# Recognizing a helical surface of a MerR family transcriptional regulator

The surface covered by the binder was largely helical and rich in lysine and arginine, with glutamates, tyrosines and isoleucines among them. It belonged to a MerR family transcriptional regulator from Alphaproteobacteria, and the sequence used may represent a single domain.

Target sequence: MHAMTIGRLSRTTGVKIETIRYYEKIGLIAEPDRSSGGHRLYDAVSVDRLNFIKRGRELGFSIGDIRDLLGLQGAAPTCAEAYRTALHHRALVREKLRDLRSIDRRLTDVIAGCTRDGKETCAVLDVLSGHE

Starting minibinder, 94 residues: GPLRVSLRAAANDDGTATATVTVDGESRTVTLPIPDDPNDVSAERFELAGARVELYVAQENAVVDVERDDGQRVTLRVKLKLNEPVEARGVDNN

Co-folded model of the target and the binder:
Amino acid sequence: MHAMTIGRLSRTTGVKIETIRYYEKIGLIAEPDRSSGGHRLYDAVSVDRLNFIKRGRELGFSIGDIRDLLGLQGAAPTCAEAYRTALHHRALVREKLRDLRSIDRRLTDVIAGCTRDGKETCAVLDVLSGHE
Amino acid sequence: GPLRVSLRAAANDDGTATATVTVDGESRTVTLPIPDDPNDVSAERFELAGARVELYVAQENAVVDVERDDGQRVTLRVKLKLNEPVEARGVDNN
Repeated sequence: MHAMTIGRLSRTTGVKIETIRYYEKIGLIAEPDRSSGGHRLYDAVSVDRLNFIKRGRELGFSIGDIRDLLGLQGAAPTCAEAYRTALHHRALVREKLRDLRSIDRRLTDVIAGCTRDGKETCAVLDVLSGHE
Repeated sequence: GPLRVSLRAAANDDGTATATVTVDGESRTVTLPIPDDPNDVSAERFELAGARVELYVAQENAVVDVERDDGQRVTLRVKLKLNEPVEARGVDNN
């Protein structure tokens, strides 16, 4: 495993250094081991966790939702408890999927409007101008 | 002696958050923008009562981390509510 500094981790994941530090303070990612010079050292687990958090935040999940979803990746105490937790998290994911499907349908309709017309005008722009 | 910290913060109407950090009786009030990007934070660093303070403002929370040279450390989090200050307190006795 190749260890990396916070600067490299930031460049690799696209997550700003201050955000990485914030996630450490709130326990969303583990505080890393330190080098002999005192620098934080991160690994591939850190990269994977940050990419998961970044993607979830971009999809509209709250920090609390992300924390719950990350708990599913950790050890569960019993099968029954893991099942209930998984059901809860699946319901949250399904709510987001419904929202995204609705947005996709609206965009699909707008795009189809532009294609069907075969004109230089853009249906996206017309939506803004015609709603009184 | 023990390290005593409080964090009191609220979101403002203008898209900022105001946070007051108290360390061992010394206080500082800071206003920082609440980021529009869910993967961003606003941060400020300063010293209070000889302790290093790191203050963060994110979309949902304000967080303060306070550390002394002797290794004593307190980290506090409050949920940001519009025009409603929320307070957290902590102590490190070690």

The binder met this surface with loops and β-strands. Its loop at 38–41 reached target Lys16, Thr19, Lys54 and Arg57, while its Gln59 and Glu60 also engaged Arg57. Binder Val41, Tyr56, Ala58 and Val63 gathered around target Tyr22, and binder Glu54 and Asp65 paired with target Lys25.

None of these binders was made or assayed, so structures and binding effects alike are predictions. Each design was compared with the baseline, the best design up to that point.

## Pro38Lys + Val41Ala

Computed binding went down sharply with the loop mutations Pro38Lys + Val41Ala. Lysine preserved proline's contacts with target Arg57. Alanine still touched target Tyr22 and gained a backbone hydrogen bond to Thr19, but no longer reached Glu18. Reduced packing or the loss of proline's rigidity may have been responsible.

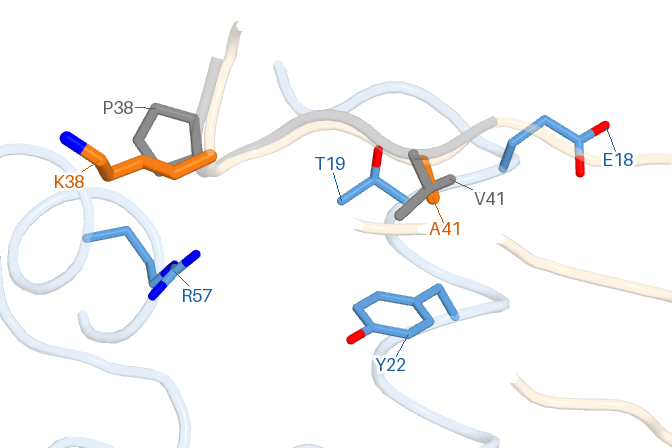
Pro38Lys + Val41Ala, with old side chains in gray, new ones in orange, and target Glu18, Thr19, Tyr22 and Arg57 in blue. These views use one predicted model apiece and draw its polar contacts as dashes; the text goes by what most predictions agree on, which may be fewer bonds.

## Ala43Val + Thr75Ile

The strand mutations Ala43Val + Thr75Ile were predicted to strengthen binding. Valine rested against target Glu18, which alanine had only grazed, whereas isoleucine made less contact with target Lys25 than threonine had. The added packing at 43 offered a plausible explanation, although neither mutation was examined alone. Both entered the baseline.

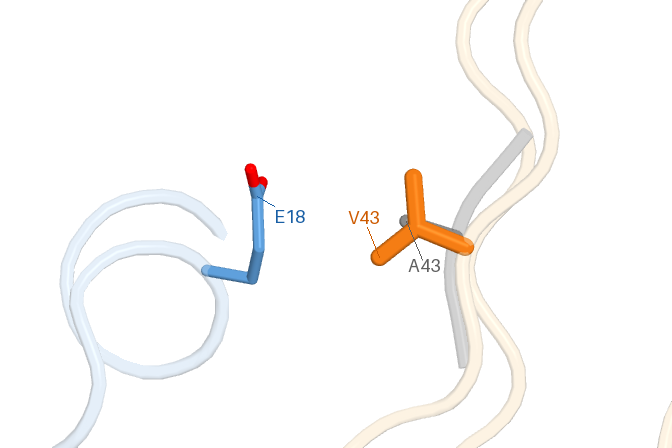
Ala43Val beside target Glu18.

## Tyr56Arg + Ile75Leu

Tyr56Arg + Ile75Leu, also on the strands, was inferior by the score. Arginine formed a salt bridge with target Glu18 but brought positive charge near Arg21 and Lys25. Although leucine leaned on Lys25, the salt bridges from binder Glu54 to target Lys25 and binder Arg73 to target Glu31 disappeared. Electrostatic costs may have outweighed the new contacts.

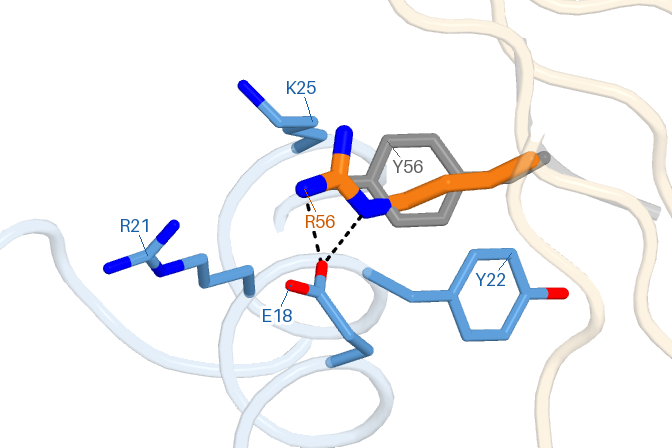
Tyr56Arg among target Glu18, Arg21, Tyr22 and Lys25.

## Arg45Phe + Asp65Leu

Replacing charged strand residues through Arg45Phe + Asp65Leu was predicted to diminish binding. Phenylalanine surrendered the salt bridge to target Glu18 and found no lasting partner, and binder Val43 also lost contact with Glu18. Leucine stayed against target Lys25 but, unlike aspartate, could not complement its charge.

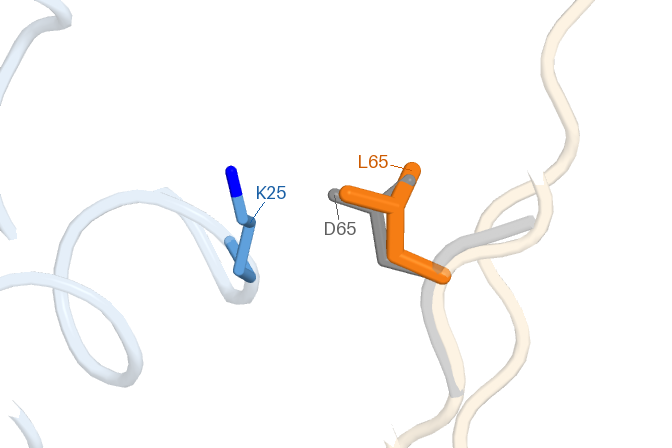
Asp65Leu next to target Lys25.

## Tyr56Phe + Glu60Phe

With Tyr56Phe + Glu60Phe, computed binding fell steeply. The ring at 56 still lay against target Tyr22 and Lys25. Loop position 60, however, lost both its salt bridge to target Arg57 and its hydrogen bond to the backbone of Ile63, and binder Pro38 lost its backbone hydrogen bond to Arg57. These changes implicated the missing glutamate.

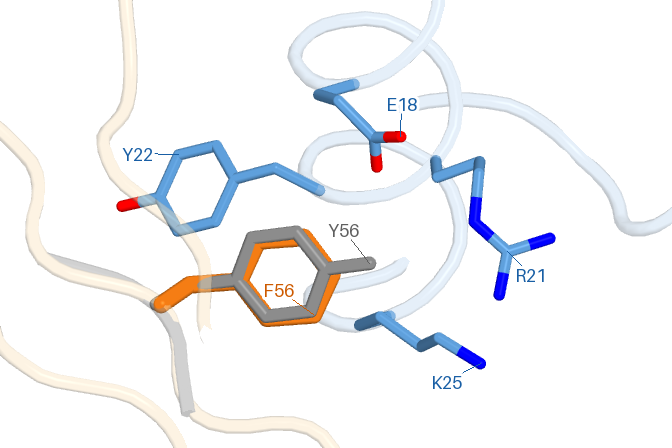
Tyr56Phe with target Glu18, Arg21, Tyr22 and Lys25.

## Asn39Leu + Asn61Asp

Asn39Leu + Asn61Asp was superior by the score. In the loop, leucine gave up hydrogen bonds to target Tyr23 and the Lys54 backbone, kept its own backbone bond to Thr19, and extended the packing from Lys54 and Arg57 to Glu58. The methylene groups of such charged residues can support a nonpolar neighbor. On the strand, Asp61 retained asparagine's hydrogen bond to target Tyr22 and also settled against that residue. Either change could have supplied the gain, and both were carried forward.

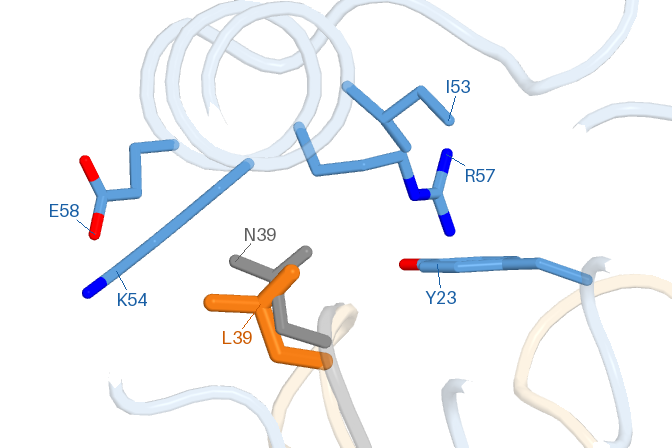
Asn39Leu amid target Tyr23, Ile53, Lys54, Arg57 and Glu58.

## Leu39Val + Val41Leu

The loop exchange Leu39Val + Val41Leu was predicted to weaken binding greatly. The shorter residue at 39 no longer reached target Glu58, and binder Asp61 lost its packing against target Tyr22. Leucine at 41 kept valine's partners. Since both positions remained nonpolar, shape probably mattered.

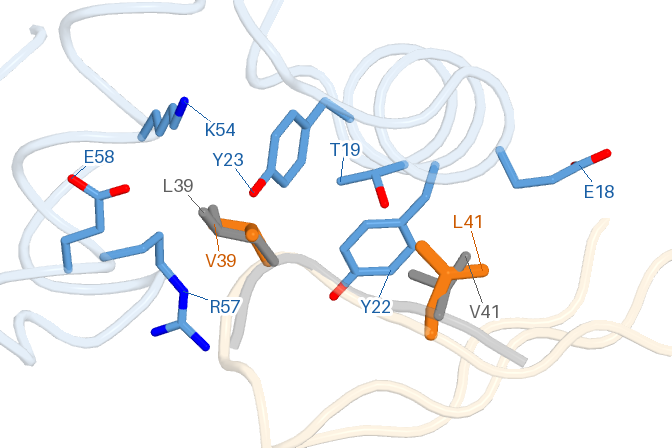
Leu39Val + Val41Leu with target Glu18, Thr19, Tyr22, Tyr23, Lys54, Arg57 and Glu58.

## Val41Ala + Asp61Phe

By the score, Val41Ala + Asp61Phe was far inferior to the baseline. Alanine retained target Tyr22 but relinquished Glu18 and Thr19. Phenylalanine touched target Tyr22 and Ile63, at the price of the hydrogen bond to Tyr22. Both designs containing Ala41 had fared badly, suggesting that it was too small, though each carried another mutation.

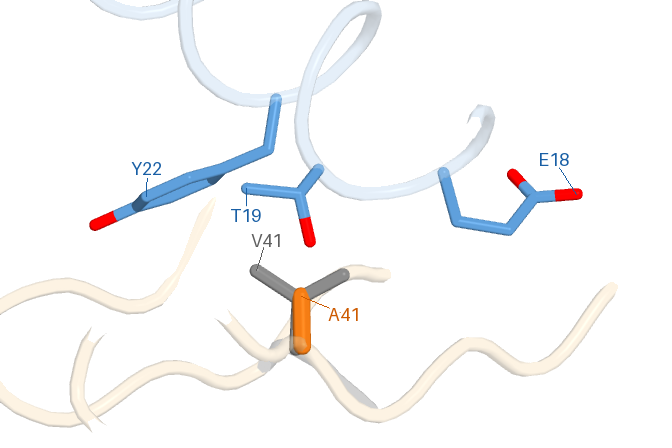
Val41Ala facing target Glu18, Thr19 and Tyr22.

## Thr20Val + Arg45Tyr

Thr20Val + Arg45Tyr left computed binding essentially unchanged, and the baseline stood. Strand position 20 had no persistent target contact in either form. Tyrosine at 45 abandoned the salt bridge to target Glu18 but also removed a positive charge near Arg21, so the effects may have cancelled.

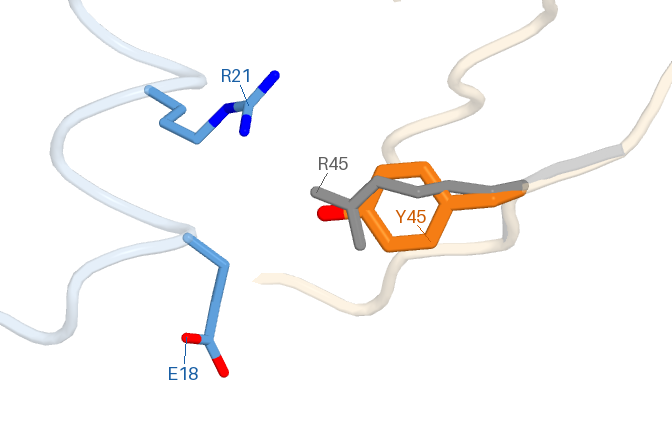
Arg45Tyr near target Glu18 and Arg21.

## Gln59Asn + Glu60Asp

Computed binding went down with Gln59Asn + Glu60Asp. Each loop side chain became one methylene shorter and now merely brushed target Arg57. The hydrogen bond from 59 and salt bridge from 60 vanished, along with glutamate's contacts to target Ser62 and Ile63. The same functional groups apparently needed the longer reach.

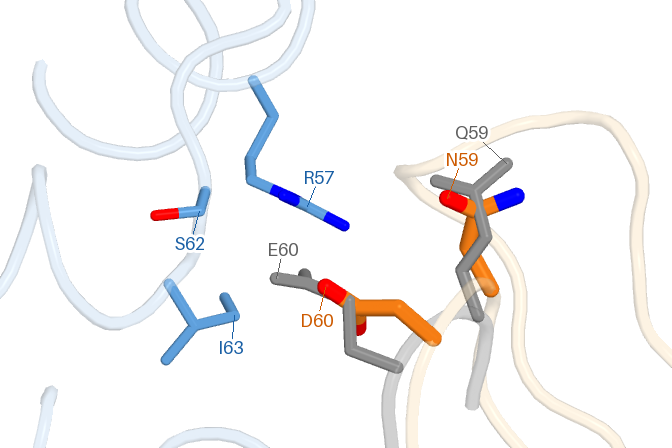
Gln59Asn + Glu60Asp beside target Arg57, Ser62 and Ile63.

## Glu54Trp + Asp61Leu

The strand pair Glu54Trp + Asp61Leu was predicted to diminish binding severely. Tryptophan offered no stable contact in place of the salt bridge to target Lys25. Leucine scarcely met target Tyr22 and could not hydrogen-bond to it. Either lost carboxylate could have explained the decline.

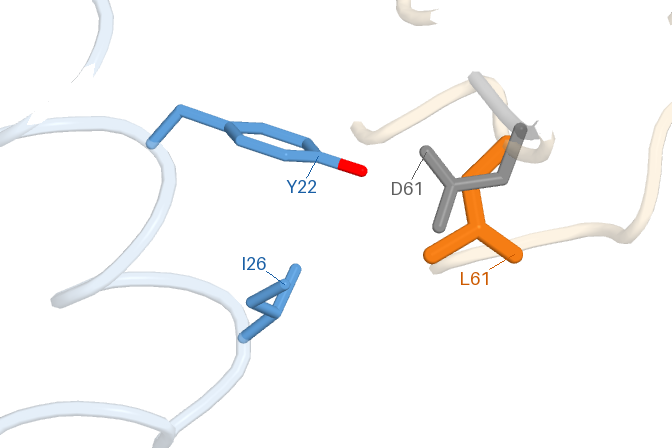
Asp61Leu with target Tyr22 and Ile26.

## Asp65Lys + Ile75Tyr

The design carrying Asp65Lys + Ile75Tyr was inferior by the score. Tyrosine gained packing against target Lys25 and a hydrogen bond to Glu31. Lysine at 65, however, replaced a salt bridge to target Lys25 with a like charge, probably the larger effect.

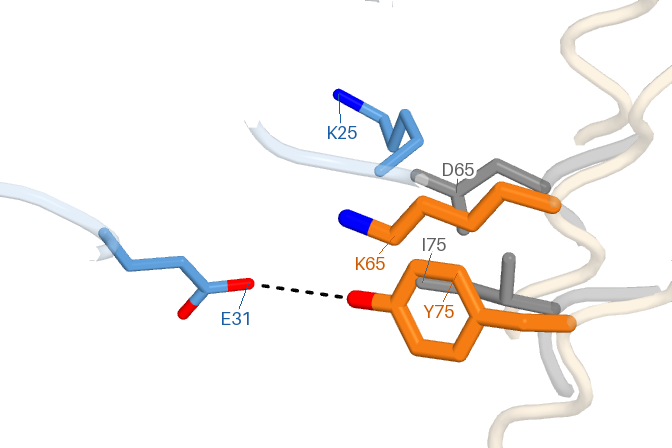
Asp65Lys + Ile75Tyr opposite target Lys25 and Glu31.

## Asp65Leu + Arg77Phe

Asp65Leu + Arg77Phe was predicted to weaken binding. Phenylalanine at strand position 77 removed a like charge near target Arg67 and nestled against Ile26, Ile63 and Arg67. Meanwhile, position 65 lost its salt bridge to target Lys25, and binder Val41 and Val43 withdrew from target Glu18. The aromatic contacts seemingly did not repay those losses.

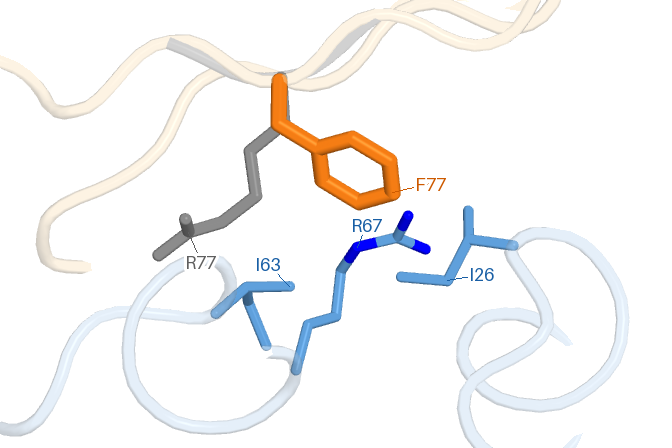
Arg77Phe with target Ile26, Ile63 and Arg67, the old binder superimposed on the new pose.

## Arg77Gln + Leu82Pro

Computed binding held about level with Arg77Gln + Leu82Pro, and neither mutation was kept. Glutamine removed the charge near target Arg67 and contacted Ile26, while loop position 82 remained outside the interface. The contacts did not explain why no benefit followed.

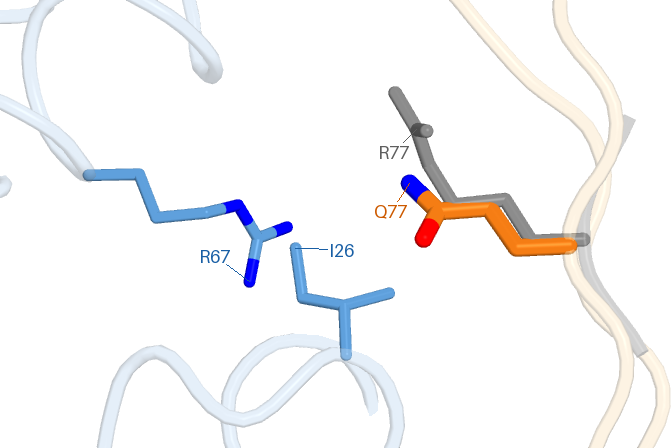
Arg77Gln near target Ile26 and Arg67.

## Tyr56Thr + Arg77Leu

Tyr56Thr + Arg77Leu roughly matched the baseline by the score and did not replace it. Threonine kept contact with target Tyr22 but not Lys25, and leucine only skimmed target Ile26. A new salt bridge from binder Glu54 to target Arg21 may have compensated for the missing ring.

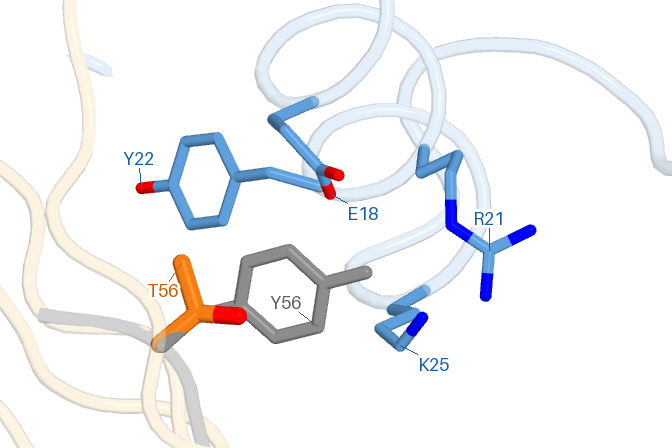
Tyr56Thr among target Glu18, Arg21, Tyr22 and Lys25.

## Glu60Leu + Arg73Ser

A large drop in computed binding accompanied Glu60Leu + Arg73Ser. Leucine lost all of glutamate's interactions with target Arg57, Ser62 and Ile63. Serine at strand position 73 lost a salt bridge to target Glu31, though it also removed a like charge near Lys25. The earlier replacements of Glu60 made that position the likelier cause.

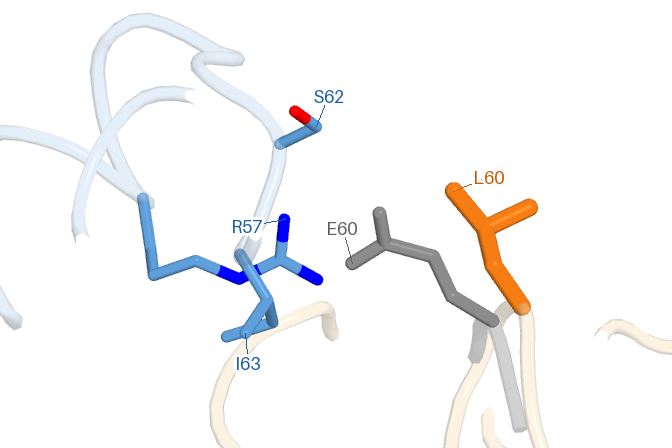
Glu60Leu facing target Arg57, Ser62 and Ile63.

## Leu39Asp + Ile75Met

Leu39Asp + Ile75Met was predicted to diminish binding. Aspartate retained the backbone hydrogen bond to target Thr19, but lost leucine's packing and placed negative charge near Glu58. Methionine's added contact with target Lys25 was apparently insufficient to offset this.

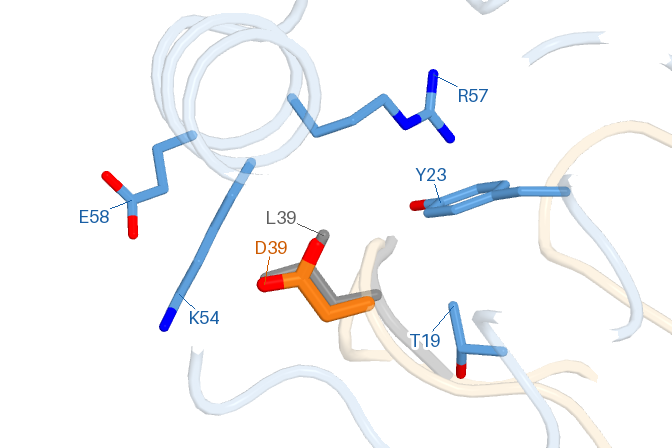
Leu39Asp with target Thr19, Tyr23, Lys54, Arg57 and Glu58.

## The final design and the target's preferences

The best design combined Ala43Val + Thr75Ile with Asn39Leu + Asn61Asp. It was far superior to the start by the score, and its interface was predicted with confidence.

Final sequence: GPLRVSLRAAANDDGTATATVTVDGESRTVTLPIPDDPLDVSVERFELAGARVELYVAQEDAVVDVERDDGQRVILRVKLKLNEPVEARGVDNN

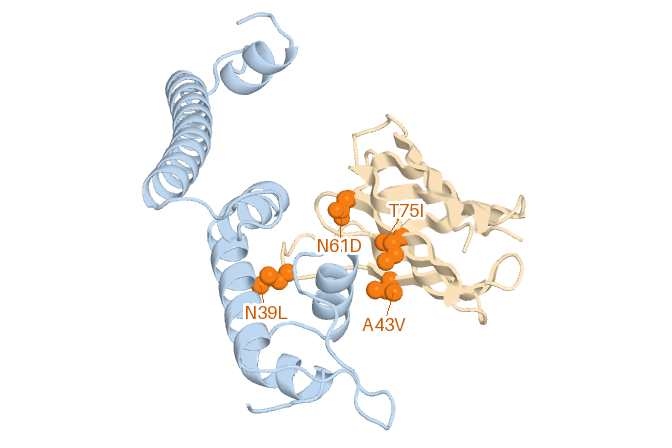
The final complex, with the target in pale blue, the binder in pale orange and side chains differing from the start as orange spheres.

Because mutations came in pairs, preferences at single positions remained inferences. The predictions favored well-placed carboxylates on the binder: glutamate at 60 to reach target Arg57 and the Ile63 backbone, aspartate at 61 to hydrogen-bond with target Tyr22, and acids at 65 and perhaps 54 beside target Lys25. They also favored closely fitted nonpolar residues, with leucine at 39 against target Lys54, Arg57 and Glu58, and valines at 41 and 43 against target Glu18.

Binder positions 45, 56 and 77 tolerated some substitutions without gain. The predictions disfavored designs that shortened the side chains at 39, 41 or 60, exchanged the interface carboxylates for hydrophobic groups, or added positive charge near target Lys25 or negative charge near target Glu58.